Nanobody mutations against an AraC family transcriptional regulator

The target is an AraC family transcriptional regulator from the Bacteroidota/Chlorobiota group, and the binder is a 126-residue nanobody.

Target sequence: MNIRIKNMVCDRCLLTVSRIFDELKINLSSLKLGEAVTDRETIPNSIFNKLKSKLSESGFEIIEDKNEVLVNSLKLELMKLARSEASPETRQKLSEHITKKFNRDYNSLAAIFSEMEMTTIGKYFIAQKVEYVKELLEYGELTLSEIAYRLGYSSVSHLSSQFKQLTGITPSAYKISPKTTRQPLDKV

Starting nanobody: QVQLVESGGGLVQAGGSLRLSCAASGNISSFYRMGWYRQTPGSQRELVATIEYSGFSAAGNTNYVDSVKGRFTISGDNAKNTVYLQMSSLKPEDTAVYYCNLLTVDRREGRLLKYWGQGTQVTVSS

Backbone model:
């Protein structure tokens, strides 16, 4: 049985979702971001309802709508691309990748995405790149120039402008106080 | 490829102690969980204890099934990717095959990977 799961977007999510399935004694043959595949073709309705409830308690949701599954798959691909060393530099390169990956017309995919998400594929992709910039700044392994080059920014100035537009502060200011501006006051 | 090397099983008298060891080899992401499950014939594998590591802390978060709390202790050497299960005050009910388990993430694929050890027999005689 293939189960599509919304909001399952990080490495820690995989461990949490795996634990939930284990607690319900549902054996998985595969678990990846956005998808769980069970060993059995069917799950009793009572157990499936408990699964939905436990996933919801952790912020996950099972997806049954075809267009919602498509949009979730688009989001996961865009997040992967934003973090890739081969990240698309241009709107044309992004649209070419999406068209090839999904074997569908880009304008059709963009229309479905915009209708369901109230934002564009392009805006969503840029937001994911900025989130990855935050992560790279926190690790401190790369300079701003190196980050800009890796993620296809034309300059440090371009990166800084886009970062500030989305976050309200410059990358340099973020690097000085990442715990205050990025991280809600958790116990990391 | 990850390999799991288990040791420490055997026969022990009730009230005795054993220490199980499981070393993982190969490339492992900074986010993983290791632990021990046990199985008796005709039953499903039961969780015994786990230790989970985050990418930002050397200290692991431990979890135990209620039936072993206070008697079993899981610990790890994160630098060696090795976990230990110290089993004390053993009871005949603890008799089972004990399996080491590793959960890790393939970050390229965004996929959970599971690895199991070969199992080691623990037998507690009365």
């Amino acid at each position: 049985m293939n189960i599509r799961i919304k909001n399952m977007v990080c490495d820690r999510c995989l461990l949490t979702v795996s634990r939930i399935f284990d607690e319900l004694k549902i054996n998985l043959s595969s678990l990846k971001l956005g998808e769980a595949v069970t060993d059995r073709e069917t799950i009793p309705n009572s157990i499936f309802n408990k699964l939905k409830s436990k996933l919801s308690e952790s912020g996950f949701e099972i997806i049954e709508d075809k267009n919602e599954v498509l949009v979730n798959s688009l989001k996961l691909e865009l997040m992967k691309l934003a973090r890739s060393e081969a990240s698309p530099e241009t709107r044309q390169k992004l649209s070419e990748h999406i068209t090839k990956k999904f074997n569908r017309d880009y304008n059709s995919l963009a229309a479905i995405f915009s209708e369901m998400e109230m934002t564009t594929i392009g805006k969503y992709f840029i937001a994911q790149k900025v989130e990855y910039v935050k992560e790279l700044l926190e690790y401190g392994e790369l300079t701003l120039s190196e980050i800009a080059y890796r993620l296809g920014y034309s300059s440090v100035s371009h990166l800084s402008s886009q970062f500030k537009q989305l976050t309200g502060i410059t990358p340099s200011a973020y690097k000085i106080s990442p715990k205050t501006t990025r991280q809600p006051l958790d116990k990391v | 490829q990850v390999q799991l090397v288990e040791s420490g099983g055997g026969l022990v008298q009730a009230g005795g102690s054993l220490r199980l060891s499981c070393a993982a080899s190969g490339n492992i992401s900074s986010f993983y969980r290791m632990g021990w499950y046990r199985q008796t014939p005709g039953s499903q594998r039961e969780l015994v204890a786990t230790i989970e590591y985050s990418g930002f802390s050397a200290a692991g978060n431990t979890n135990y099934v209620d039936s072993v709390k206070g008697r079993f202790t899981i610990s790890g050497d994160n630098a060696k990717n090795t976990v230990y299960l110290q089993m004390s005050s053993l009871k005949p009910e603890d008799t089972a095959v004990y399996y080491c388990n590793l959960l890790t993430v393939d970050r390229r694929e965004g996929r959970l990977l599971k690895y199991w050890g070969q199992g080691t027999q623990v037998t507690v005689s009365s």

The site on the target combines a helix, carrying D11, R12, L14, L15, S18, R19 and D22, with a strand formed by S30, L31 and K32 and loop residues such as K25 and L33. Numbering is sequential along each chain and follows no antibody scheme.

The starting nanobody relies mostly on CDR3, which lies against the helix and forms backbone hydrogen bonds with target L31 and L33. CDR1 and CDR2 both reach target L15. All structures and binding outcomes here come from computation, and none has been measured. Each step mutates the best design so far, and residues belong to the binder unless marked as the target's.

1. Problem: How does the F56Y/L103I/R107S/L112P variant bind compared with the starting design? Solution: It is predicted to bind far more weakly. In the original CDR3, L103 rests on target L15, R107 forms a salt bridge with target D11, and L112 covers target L14 and L31. F56 in CDR2 has no lasting contact. The variant cannot be placed reliably. Proline lacks an amide hydrogen and may break the backbone pairing of position 112 with target L31, though its effect is not isolated.

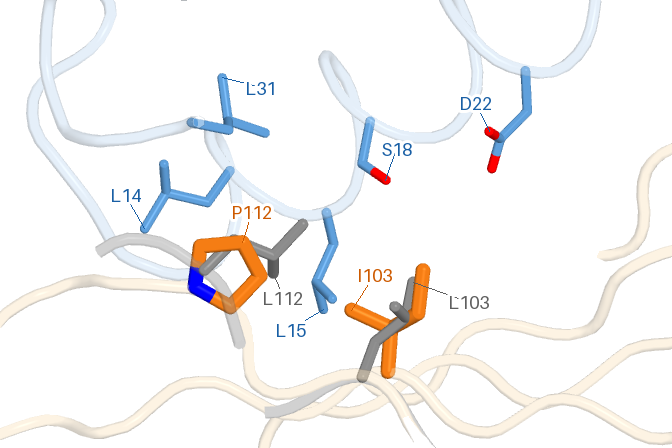
L112P and L103I beside target L14, L15 and L31, with old side chains gray, new ones orange and target residues blue. In every panel, a dashed line is a polar contact in that particular model; the text follows the consensus of the predictions, so the two can differ.

2. Problem: Would you keep the G110A/R111S variant or drop it? Solution: Drop it; predicted binding suffers. In CDR3, G110 bonds backbone to backbone with target L33, while R111 lies against target K32. The variant's pose is uncertain. The loop may need glycine's flexibility, arginine's long side chain, or both.

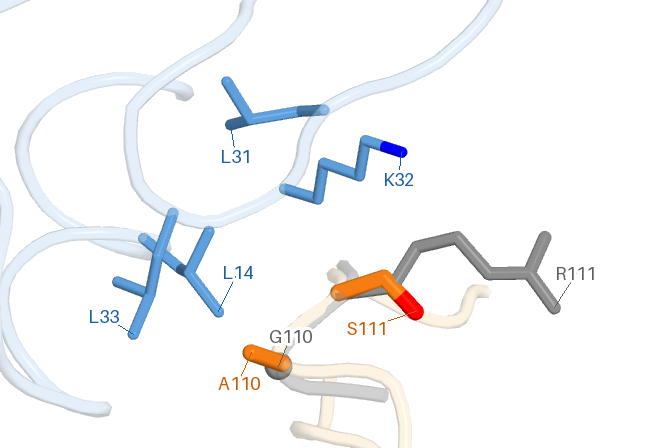
G110A and R111S near target L31, K32 and L33.

3. Problem: Would F31T/E52D be a gain or a loss for binding? Solution: A predicted gain, and both mutations carry forward. In CDR1, F31 only grazes target D11, whereas the smaller T31 settles against target D11, R12 and L15. In CDR2, E52 rests on target L15, whereas D52 forms a salt bridge with target R19, which also gains a hydrogen bond from T50. Closer fit and charge pairing could both contribute.

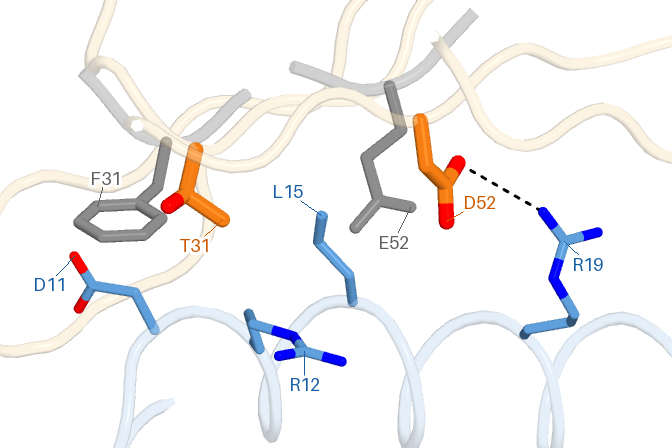
F31T and E52D with target D11, R12, L15 and R19.

4. Problem: How does R33V/D52Q bind compared with the best design so far? Solution: It is modelled to bind more weakly. R33 in CDR1 touches target L15 and R19 and hydrogen-bonds to that leucine's backbone; valine keeps only the packing against the leucine. Neutral Q52 also meets target L15 but gives up the salt bridge to target R19. T50 loses its hydrogen bond, and T31 leaves target L15. The lost charge pair is a plausible cause.

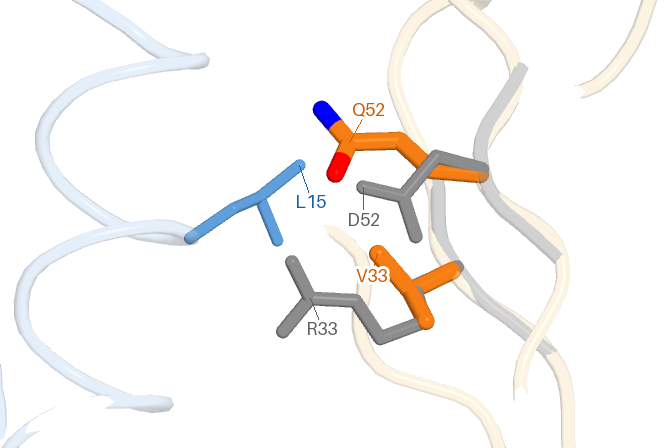
R33V and D52Q at target L15, with the old binder laid onto the new pose.

5. Problem: Should T50N/R111W be kept or dropped? Solution: Drop it; computed binding suffers badly. In CDR2, N50 hardly reaches target R19, to which T50 hydrogen-bonds. R111 hydrogen-bonds to target S30 despite the nearby positive charge of target K32. Tryptophan spreads over target S30, L31 and K32 but loses that bond. Apparently neither this packing nor a new salt bridge from E109 to target K80 makes up for what is lost.

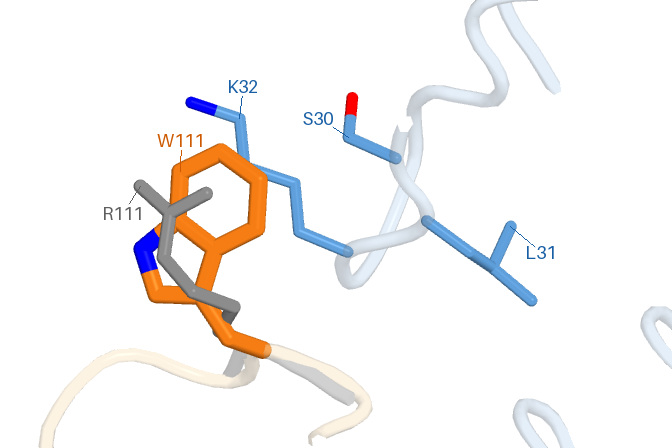
R111W against target S30, L31 and K32, with the old binder laid onto the new pose.

6. Problem: Is R33S/F56V a gain or a loss? Solution: Neither; predicted binding is about the same, and the best design so far stays. S33 still touches target L15 but loses the bond to its backbone, and position 56 stays out of steady contact. K114 gains a salt bridge to target D22 as T50 loses its bond to target R19. Removing R33's positive charge from beside that arginine may help balance the losses.

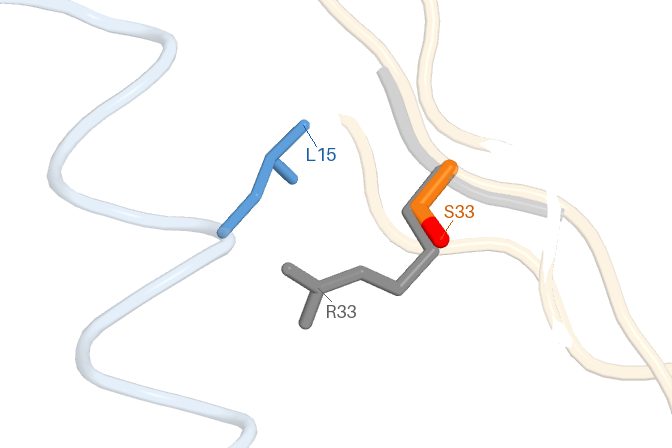
R33S at target L15, with the old binder laid onto the new pose.

7. Problem: How does L103Y/L112K compare with the best design so far? Solution: It is expected to bind far more weakly. The two leucines cover a nonpolar patch made of target L14, L15 and L31. No dependable pose emerges for the variant, so it is only an inference that tyrosine is too bulky there or that lysine's charge is costly to bury.

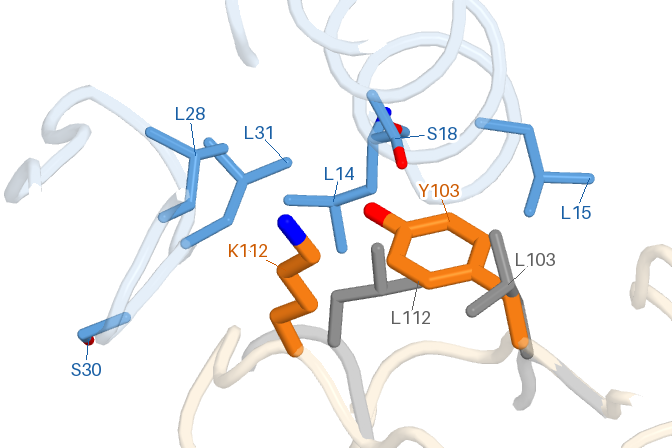
L112K and L103Y near target L14, L15 and L31, with the variant laid onto the earlier design's pose.

8. Problem: Would you keep Y32L/L103V or drop it? Solution: Drop it; modelled binding declines. In CDR1, Y32 merely brushes target L15, while L32 sits against target D11 and L15. V103 retains contact with target L15, and K114 gains bonds to target S18 and D22. However, T31 leaves target D11 and L15, and R33 loses its hydrogen bond, suggesting that the new contacts come at the expense of neighbouring ones.

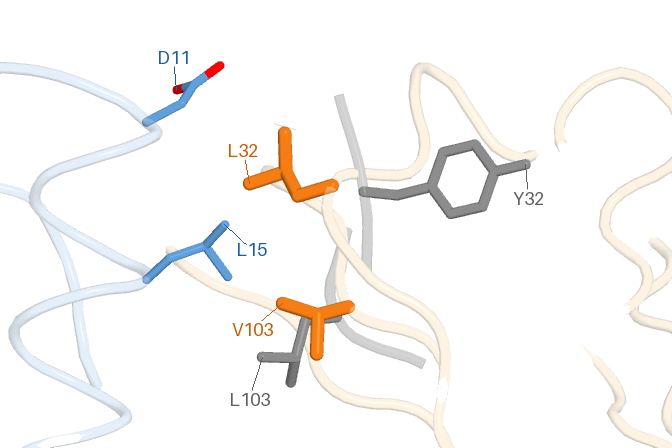
Y32L and L103V by target D11 and L15, with the old binder laid onto the new pose.

9. Problem: Would D52E/L103V/G110P/R111W be a gain or a loss? Solution: A large predicted loss. The replaced residues supply the salt bridge to target R19, packing against target L15, and hydrogen bonds to target L33 and S30. The new contacts are unknown because the pose is unreliable. A rigid proline in place of glycine may distort CDR3, but the other mutations could share the blame.

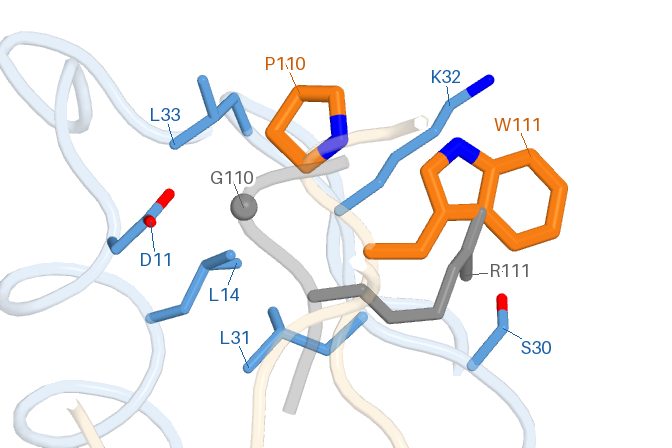
R111W and G110P alongside target S30, L31, K32 and L33.

10. Problem: How does T50Y/R111H bind relative to the best design so far? Solution: Far more weakly, by prediction. Y50 leans on target R19 and H111 on target K32, but the hydrogen bonds to target R19 and S30 are gone. Since step 6 loses the T50 bond at no net cost, the missing arginine or tyrosine's bulk may matter more.

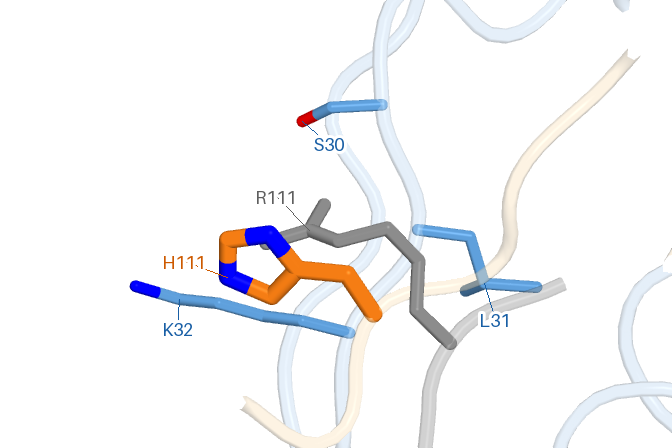
R111H next to target S30, L31 and K32.

11. Problem: Should L103I/L112E be kept or dropped? Solution: Drop it; predicted binding falls sharply. I103 still meets target L15. E112 preserves the backbone bond and packing with target L31 and adds a hydrogen bond to target S18, but no longer covers target L14. A carboxylate seems a poor substitute for leucine on this greasy surface, even with the backbone pairing intact.

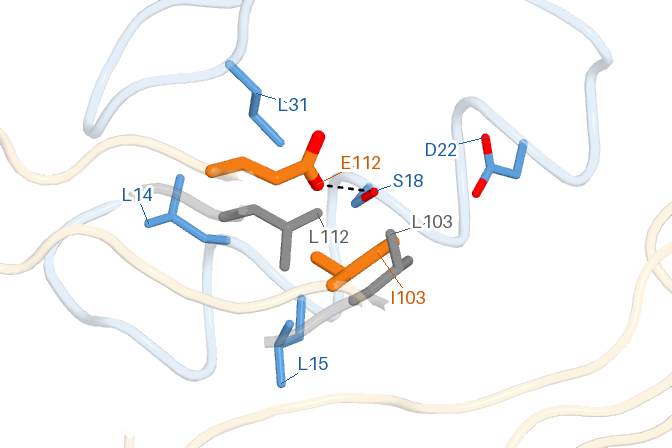
L112E and L103I with target L14, L15, S18 and L31.

12. Problem: Is Y32H/S54Y a gain or a loss for binding? Solution: A computed gain, and both mutations carry forward. H32 skims target L15 just as tyrosine does. In CDR2, S54 contacts target R12, while Y54 reaches both target R12 and L15. An aromatic ring suits arginine's flat end and leucine's nonpolar surface, which may explain the gain, although neither mutation is tested alone.

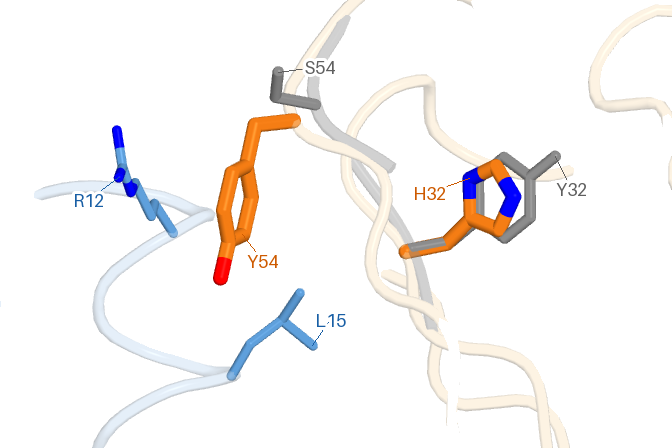
S54Y and Y32H at target R12 and L15, with the old binder laid onto the new pose.

13. Problem: How does R111Q/L112Y compare with the best design so far? Solution: It is predicted to bind much more weakly. R111 and L112 hold the target's strand from S30 to K32, along with target L14, and the variant finds no trustworthy pose. Tyrosine may be too large for leucine's place, and glutamine may not reproduce arginine's reach.

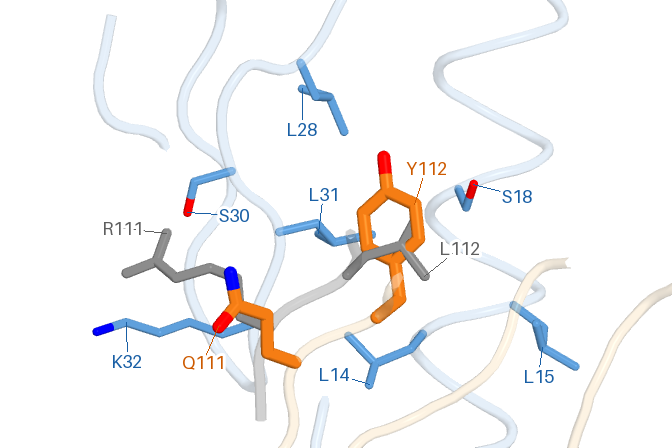
L112Y and R111Q near target L14, S30, L31 and K32.

14. Problem: Would you keep L103A/T104N/R107S/L113Y or drop it? Solution: Keep it; predicted binding improves, and all these CDR3 mutations carry forward. A103 largely withdraws from target L15, and S107 replaces the salt bridge to target D11 with a hydrogen bond. Positions 104 and 113 have no persistent contact before or after. These local changes do not explain the gain, but framework Y37 now packs and hydrogen-bonds with target D22, and Q44 bonds to the backbone of target K25. Smaller side chains may let the framework approach.

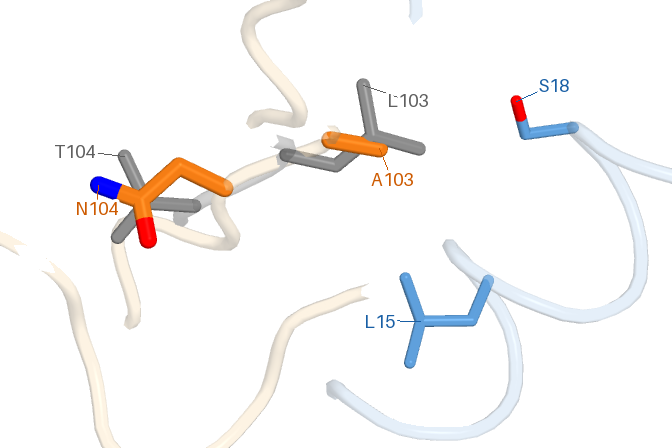
L103A and T104N near target L15 and S18.

15. Problem: Would D52E/S107R be a gain or a loss? Solution: Neither; modelled binding hardly shifts, so the best design so far stands. E52, like D52, touches target L15 and pairs with target R19. R107 restores a salt bridge to target D11 in place of serine's hydrogen bond. R33 trades its packing against target L15 for bonds to target S18 and D22, moving away from target R19. These contacts look favorable and do not explain the unchanged result.

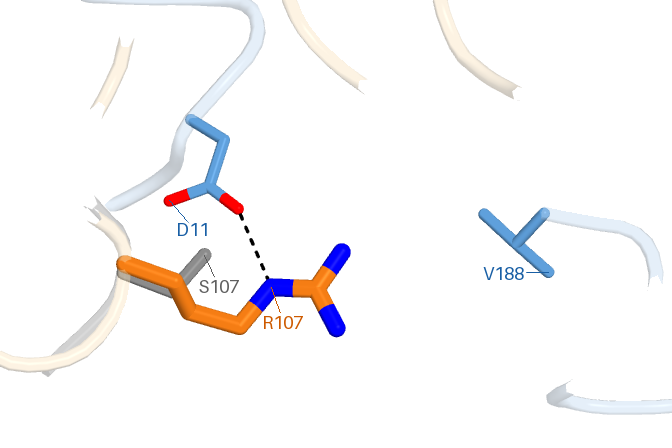
S107R with target D11 and V188.

The best design overall comes from step 14 and carries F31T/Y32H/E52D/S54Y/L103A/T104N/R107S/L113Y. It is predicted to bind far better than the start, and its interface is modelled with confidence.

Final nanobody: QVQLVESGGGLVQAGGSLRLSCAASGNISSTHRMGWYRQTPGSQRELVATIDYYGFSAAGNTNYVDSVKGRFTISGDNAKNTVYLQMSSLKPEDTAVYYCNLANVDSREGRLYKYWGQGTQVTVSS

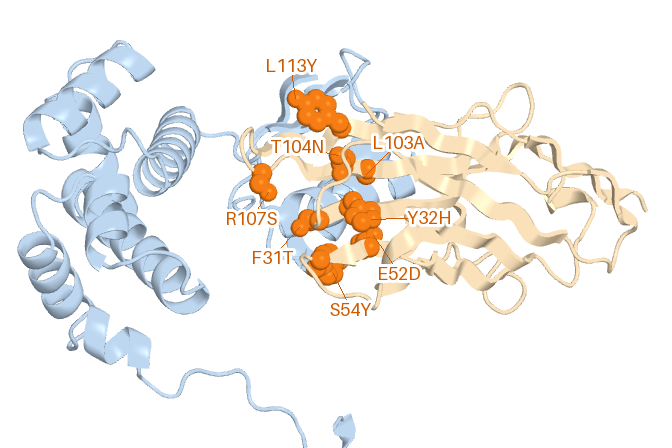
The final complex, with the target pale blue, the binder pale orange and side chains that differ from the start as orange spheres.

The predictions favor a CDR3 that pairs its backbone with target L31 and L33, using flexible G110, long R111 to reach target S30, and aliphatic L112 to cover target L14 and L31. Every variant altering this stretch fares worse, though always with more than one mutation. Proline here, and charged or aromatic side chains at 112, look best avoided.

Along the helix, the predictions favor compact T31, aromatic Y54 and nonpolar V105 around target L15, an acid at 52 facing target R19, and serine or arginine at 107 facing target D11. Y37 and K114 offer target D22 a hydrogen bond and a positive charge, while Q44 bonds to the backbone of target K25. Alanine suffices at 103 in the final setting, and position 33 can tolerate serine. Variants that neutralize position 52 or replace T50, each alongside another mutation, are predicted to bind worse.